The target is a UPF0033 domain-containing protein from Eubacteriales.

Target sequence: MIDARGLSCPMPVVMVQKAVQNGTPATLEVLLDNPCSVENVTRFAHNSGYAVEVAPADEDEFRLTLRKQ

Starting antibody Fv, with heavy (HC) and light (LC) chains each numbered sequentially: VH: QVQLVESGGGVVQPGRSLRLSCAASGFTFSDHRMHWVRQAPGKGLEWVALIRAKGGEQYYSDSVKGRFTISRDNSKNTLYLQLKSLRPDDTAVYYCVGQRIRPTGPQQLHWGQGTLVTVSS VL: DIQMTQSPSSLSASIGDRVTITCRASRHIDRRLNWYQHKPGRAPKLLIYEATKLKAGVPSRFSGSGSGTDFTFTISSLQPEDFATYYCQQYDRYSSAFGGGTKVDIK

All structures and binding outcomes here are computed predictions, not laboratory measurements.

## Candidate 1: LC R93N

The starting design is the first template. Its LC Arg93, in CDR-L3, forms salt bridges with target Asp58 and Glu61. R93N is predicted to impair binding, and no reliable pose emerges. Asparagine is probably too short, and lacks the charge, to hold these acids.

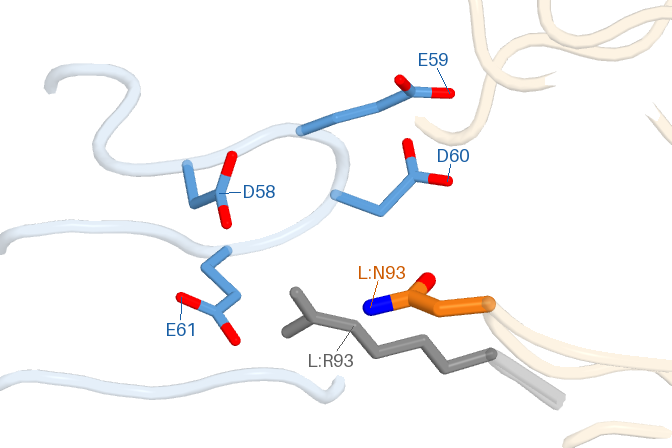
LC R93N near target Asp58, Glu59, Asp60 and Glu61, with the old side chain gray, the new one orange and target residues blue. The close-ups each come from a single predicted structure, whose polar contacts are dashed; the description keeps to bonds found in a majority of the models.

## Candidate 2: LC R31D

LC Arg31, in CDR-L1, rests against target Cys36. Reversing its charge with R31D impairs predicted binding. The antibody docks differently, and Asp31 finds no lasting contact. Lost packing and an extra negative charge near an acidic surface could both contribute.

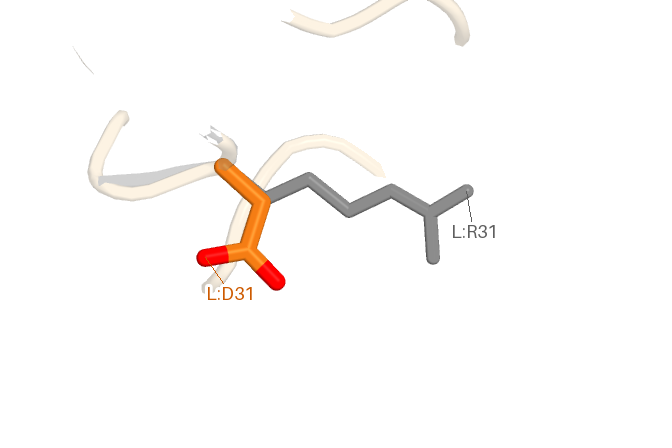
LC R31D, with the old binder overlaid on the new pose and no target residue close enough to draw.

## Candidate 3: HC R33Y

In CDR-H1, HC Arg33 pairs with target Glu59 and Asp60. R33Y is expected to impair binding. Tyrosine still lies against Asp60, but packing apparently cannot replace the salt bridges.

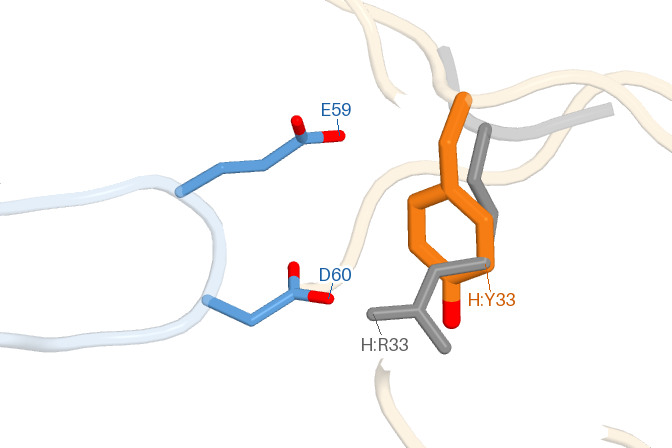
HC R33Y beside target Glu59 and Asp60.

## Candidate 4: HC R33N

R33N puts a small amide in place of the same HC arginine that bridges to target Glu59 and Asp60. Predicted binding is severely impaired, and the pose becomes uncertain. Tyrosine at least offered packing, whereas asparagine likely supplies neither reach nor charge.

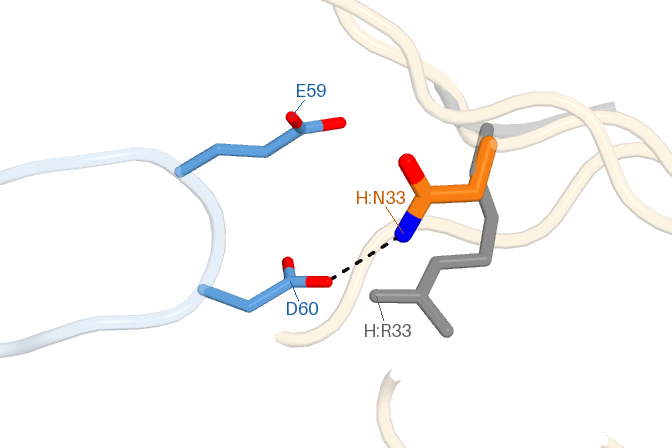
HC R33N with target Glu59 and Asp60.

## Candidate 5: HC R33G, HC R52F, LC K53L

These changes remove HC Arg33's salt bridges to target Glu59 and Asp60, and LC Lys53's to target Glu39. They also replace HC Arg52 in CDR-H2, which pairs with target Asp58 and Glu59, packs against Glu59 and hydrogen-bonds to its backbone.

The combination is predicted to impair binding greatly, leaving no dependable pose. Stripping this much positive charge is a plausible cause, though the individual effects cannot be separated.

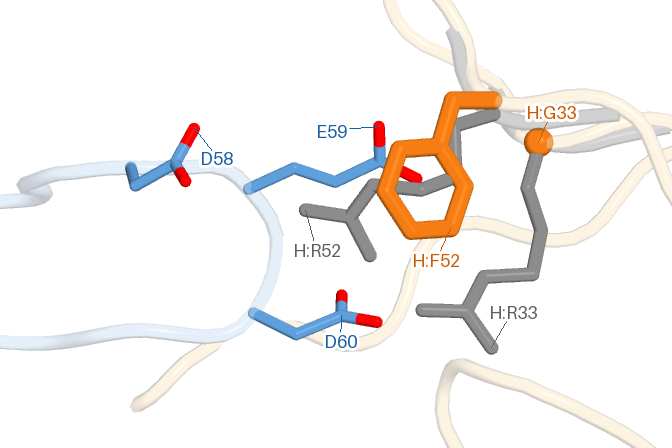
HC R52F and R33G near target Asp58, Glu59 and Asp60, with the variant overlaid on the earlier pose.

## Candidate 6: HC R52L

Here only HC Arg52, the partner of target Asp58 and Glu59, is replaced. R52L sharply impairs predicted binding, and the complex cannot be placed with confidence. Leucine offers neither charge nor side-chain hydrogen bonds, which this acidic patch seems to require.

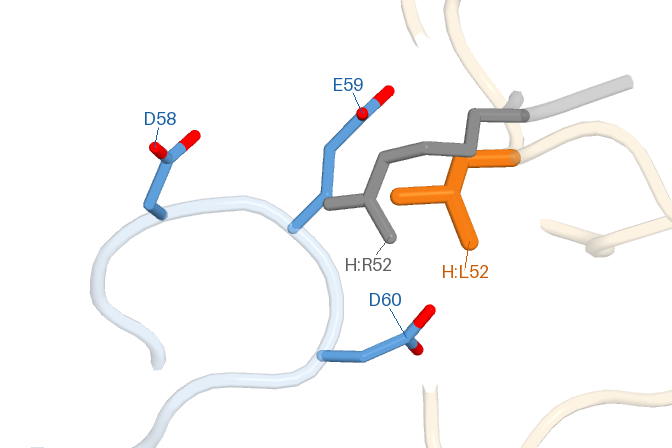
HC R52L near target Asp58, Glu59 and Asp60.

## Candidate 7: HC G55R

HC Gly55, also in CDR-H2, has no consistent contact with the target. G55R is predicted to improve binding, and this candidate becomes the template.

Arg55 forms a salt bridge with target Asp58, while neighboring HC Lys54 gains hydrogen bonds to the target Ala57 backbone and, through its own backbone, to Glu59. The bridges from HC Arg33 to Glu59 and LC Arg93 to Asp58 disappear. The tighter engagement of CDR-H2 presumably outweighs those losses.

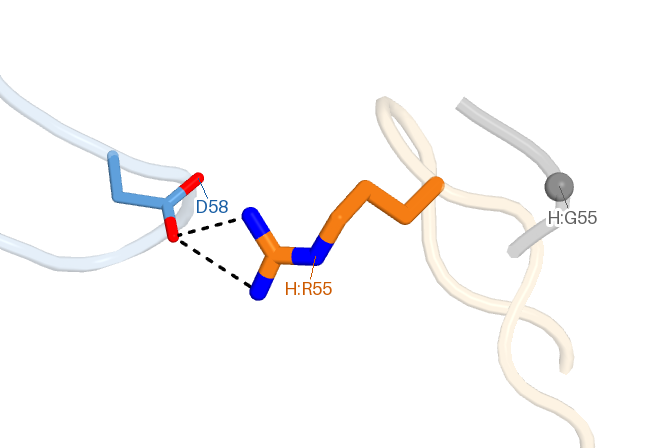
HC G55R and target Asp58, with the old binder overlaid on the new pose.

## Candidate 8: HC I101L, HC R102I, LC H28F

In CDR-H3, HC Ile101 packs against target Pro35 and Asp60, and HC Arg102 only grazes Pro35 and Phe62. LC His28 sits against target Ser8. Changing all three is expected to impair binding.

The new residues keep those contacts, and Leu101 adds a backbone hydrogen bond to Asp60, but LC Arg32 loses its bond to the target Asp33 backbone. That loss or the reduced positive charge may matter, though neither is isolated.

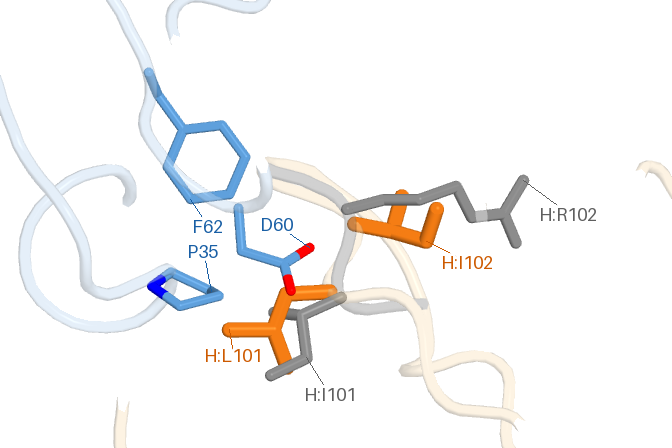
HC I101L and R102I with target Pro35, Asp60 and Phe62.

## Candidate 9: HC A53Q

HC Ala53 hydrogen-bonds to target Glu59 through its backbone. With A53Q, predicted binding improves, so the change joins G55R in the template.

Gln53 packs against Glu59 and hydrogen-bonds to target Asp60, and HC Arg55 gains a backbone bond to Glu59. LC Glu50 also loses its close approach to the like-charged target Glu39. HC Lys54 gives up its bond to target Ala57, and HC Ile101 its packing on Asp60. The likely benefit is an amide long enough to reach another acid.

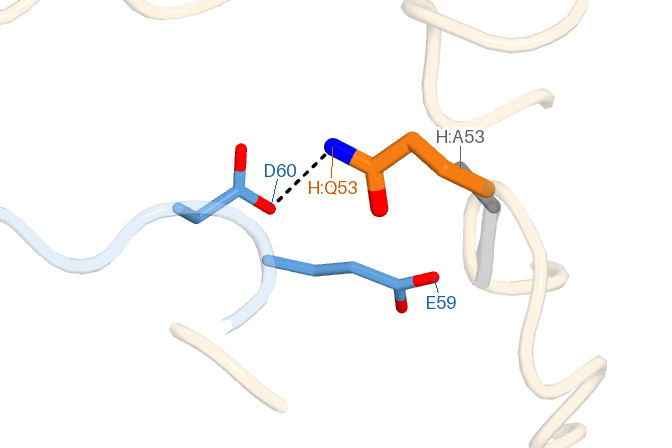
HC A53Q beside target Glu59 and Asp60.

## Candidate 10: HC I101V, LC D30F, LC R32M

HC Ile101 touches target Pro35. LC Asp30 lies against target Ser8 and hydrogen-bonds to Asn34 and the Cys9 backbone. LC Arg32 binds target Asp33 by a salt bridge and a bond to its backbone, and packs against Asn34. The three changes together are predicted to impair binding heavily.

Val101 retains Pro35, Phe30 contacts Ser8, Cys9, Asn34 and Cys36, and Met32 contacts Asn34 and Pro35. However, the polar bonds are gone, and LC Glu50 again approaches target Glu39. Hydrophobic packing looks like a poor substitute here.

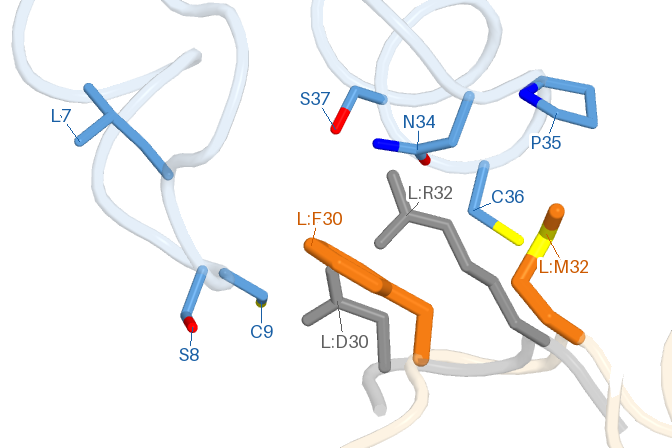
LC D30F and R32M among target residues including Ser8, Cys9, Asn34, Pro35 and Cys36.

## Candidate 11: HC P103G

HC Pro103, in CDR-H3, packs against target Val38, Val54 and Phe62. P103G causes a large impairment in predicted binding.

Gly103 makes only a backbone-to-backbone hydrogen bond with target Ala57. Meanwhile, LC Asp30 loses its bond to target Cys9, and LC Arg32 its polar links to Asp33. Without a side chain on the hydrophobic patch, the more flexible loop may let the antibody shift.

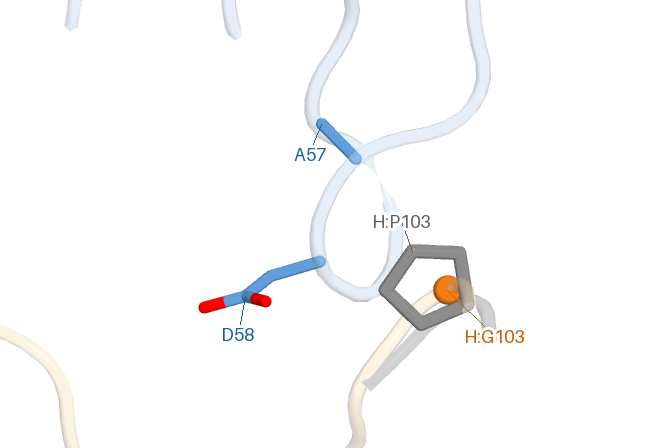
HC P103G near target Ala57 and Asp58, with the old binder overlaid on the new pose.

## Candidate 12: LC K53N

LC Lys53, in CDR-L2, forms a salt bridge with target Glu39. K53N leaves predicted binding essentially unchanged, and the template keeps lysine. Asn53 has no stable contact, suggesting that this bridge contributes little.

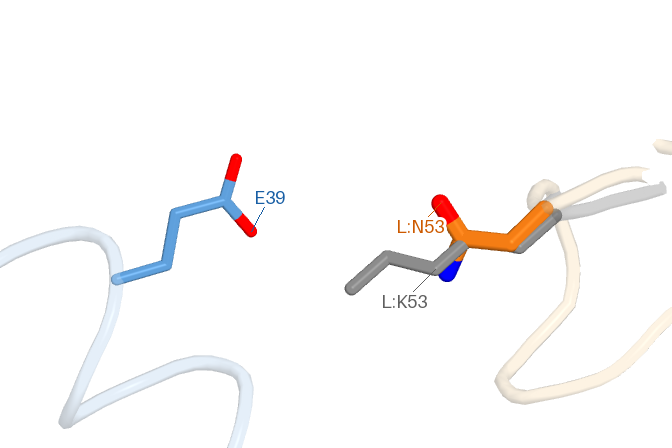
LC K53N and target Glu39.

## Candidate 13: HC Q53L, LC D30N, LC R32Y

This candidate replaces HC Gln53, which contacts target Glu59 and Asp60, along with LC Asp30 and Arg32, which hold target Ser8, Cys9, Asp33 and Asn34. It is expected to impair binding drastically, and yields no trustworthy pose. Disturbing polar contacts on both chains is the probable cause, but no single change can be blamed.

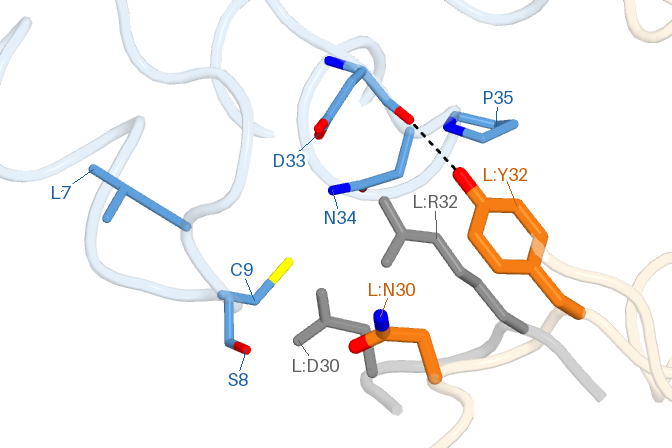
LC R32Y and D30N near target residues including Ser8, Cys9, Asp33 and Asn34.

## Candidate 14: HC I101P

HC Ile101 rests on target Pro35. I101P strongly impairs predicted binding, with no well-defined pose. Leucine and valine both kept this contact in earlier combinations, so proline's restricted backbone and missing amide hydrogen may be distorting CDR-H3.

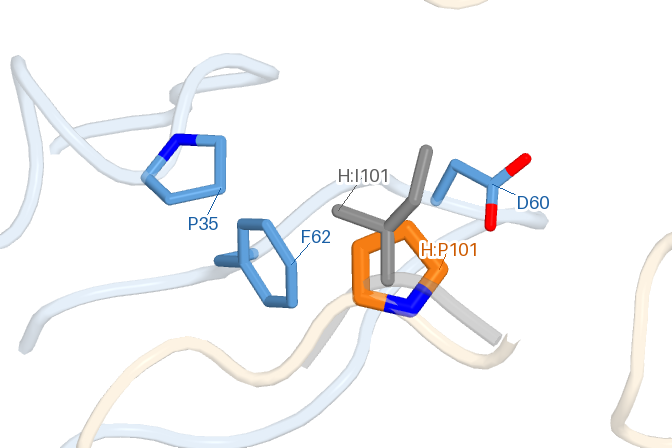
HC I101P near target Pro35, Asp60 and Phe62.

## Candidate 15: HC Q53N

Q53N shortens by one methylene the HC side chain that packs against target Glu59 and bonds to Asp60. The change is predicted to impair binding.

Asn53 still touches Glu59 and bonds to it through its backbone, but misses Asp60. HC Arg55 loses its backbone bond to Glu59, and LC Glu50 moves near target Glu39 again. Glutamine's length appears to matter.

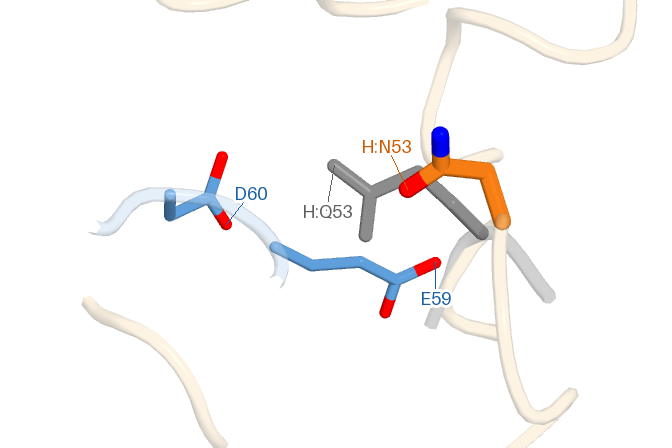
HC Q53N with target Glu59 and Asp60.

## Candidate 16: HC K54R, HC P103A, HC L109V

HC Lys54 makes a backbone hydrogen bond to target Glu59, HC Pro103 contacts target Val38, Val54 and Phe62, and HC Leu109 has no steady partner on the target. Together, the changes improve predicted binding, and all three enter the template.

Arg54 keeps the backbone bond, Val109 stays out of contact, and HC Arg55 now packs against Glu59. Ala103 loses Val54 but, unlike glycine, retains Val38 and Phe62, so a methyl group seems sufficient. These modest differences do not reveal which change brings the gain.

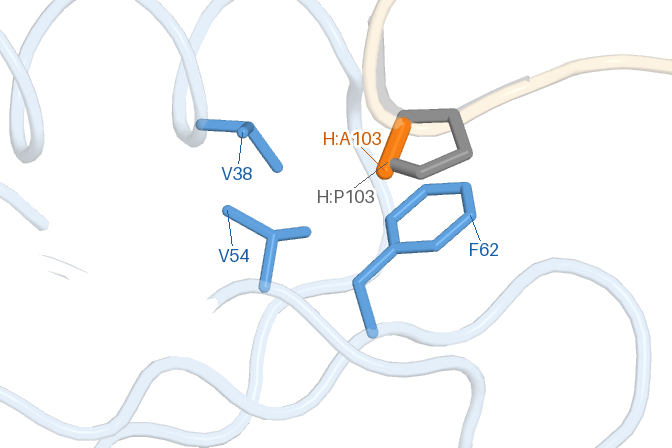
HC P103A with target Val38, Val54 and Phe62.

## Candidate 17: HC H32Y, HC Q53A, HC R54K

HC His32 makes no regular target contact. The other two changes restore starting residues, replacing HC Gln53, which touches target Glu59 and Asp60, and HC Arg54, whose backbone bonds to Glu59. Predicted binding is greatly impaired.

Tyr32 makes no lasting contact either. Ala53 and Lys54 both bond to Glu59 through their backbones, but the Asp60 bond is lost, as are HC Arg55's packing and backbone bond to Glu59. This fits the earlier preference for glutamine, although the other changes may contribute.

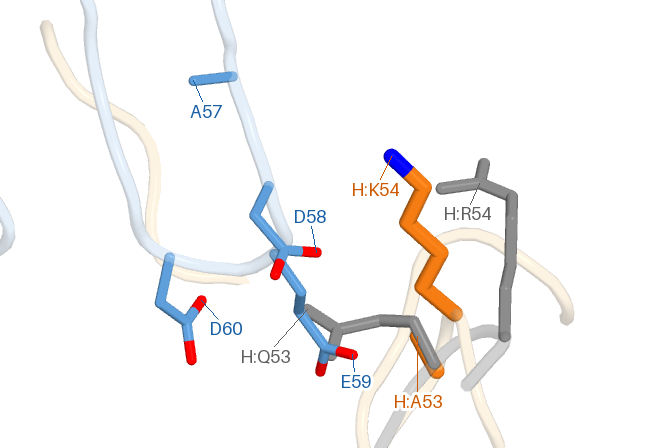
HC Q53A and R54K near target Ala57, Asp58, Glu59 and Asp60.

## The resulting design

Candidate 16 is the best overall, carrying HC A53Q, K54R, G55R, P103A and L109V. It is predicted to bind far better than the starting design, with a confidently modelled interface.

Final sequence: VH: QVQLVESGGGVVQPGRSLRLSCAASGFTFSDHRMHWVRQAPGKGLEWVALIRQRRGEQYYSDSVKGRFTISRDNSKNTLYLQLKSLRPDDTAVYYCVGQRIRATGPQQVHWGQGTLVTVSS VL: DIQMTQSPSSLSASIGDRVTITCRASRHIDRRLNWYQHKPGRAPKLLIYEATKLKAGVPSRFSGSGSGTDFTFTISSLQPEDFATYYCQQYDRYSSAFGGGTKVDIK

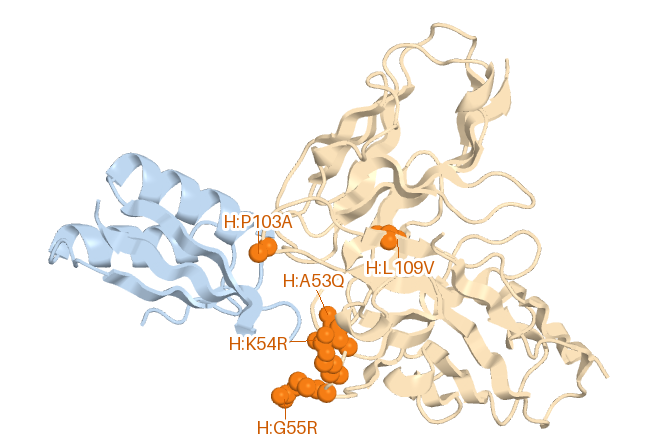
The whole final complex, with the target pale blue, the binder pale orange and side chains that differ from the start as orange spheres.

## What this target wants

The predictions favor positive, hydrogen-bonding side chains around the target's acidic stretch from Asp58 to Glu61. HC Arg55 pairs with Asp58, HC Arg52 with Glu59, HC Arg33 with Asp60 and LC Arg93 with Glu61. At HC 53, glutamine reaches Asp60 where alanine and asparagine do not.

The nonpolar patch suits aliphatic residues, with HC Ile101 on target Pro35 and alanine or proline at HC 103 against Val38 and Phe62. In CDR-L1, the predictions favor keeping LC Asp30 and Arg32 for their bonds to target Cys9, Asp33 and Asn34, although these were only changed in combinations. LC Arg31 and Lys53 both end up paired with target Glu39, but the lysine appears dispensable.

The changes to avoid are neutral replacements at HC 33, HC 52 or LC 93, aspartate at LC 31, proline at HC 101, glycine at HC 103, and trading CDR-L1's polar bonds for hydrophobic bulk.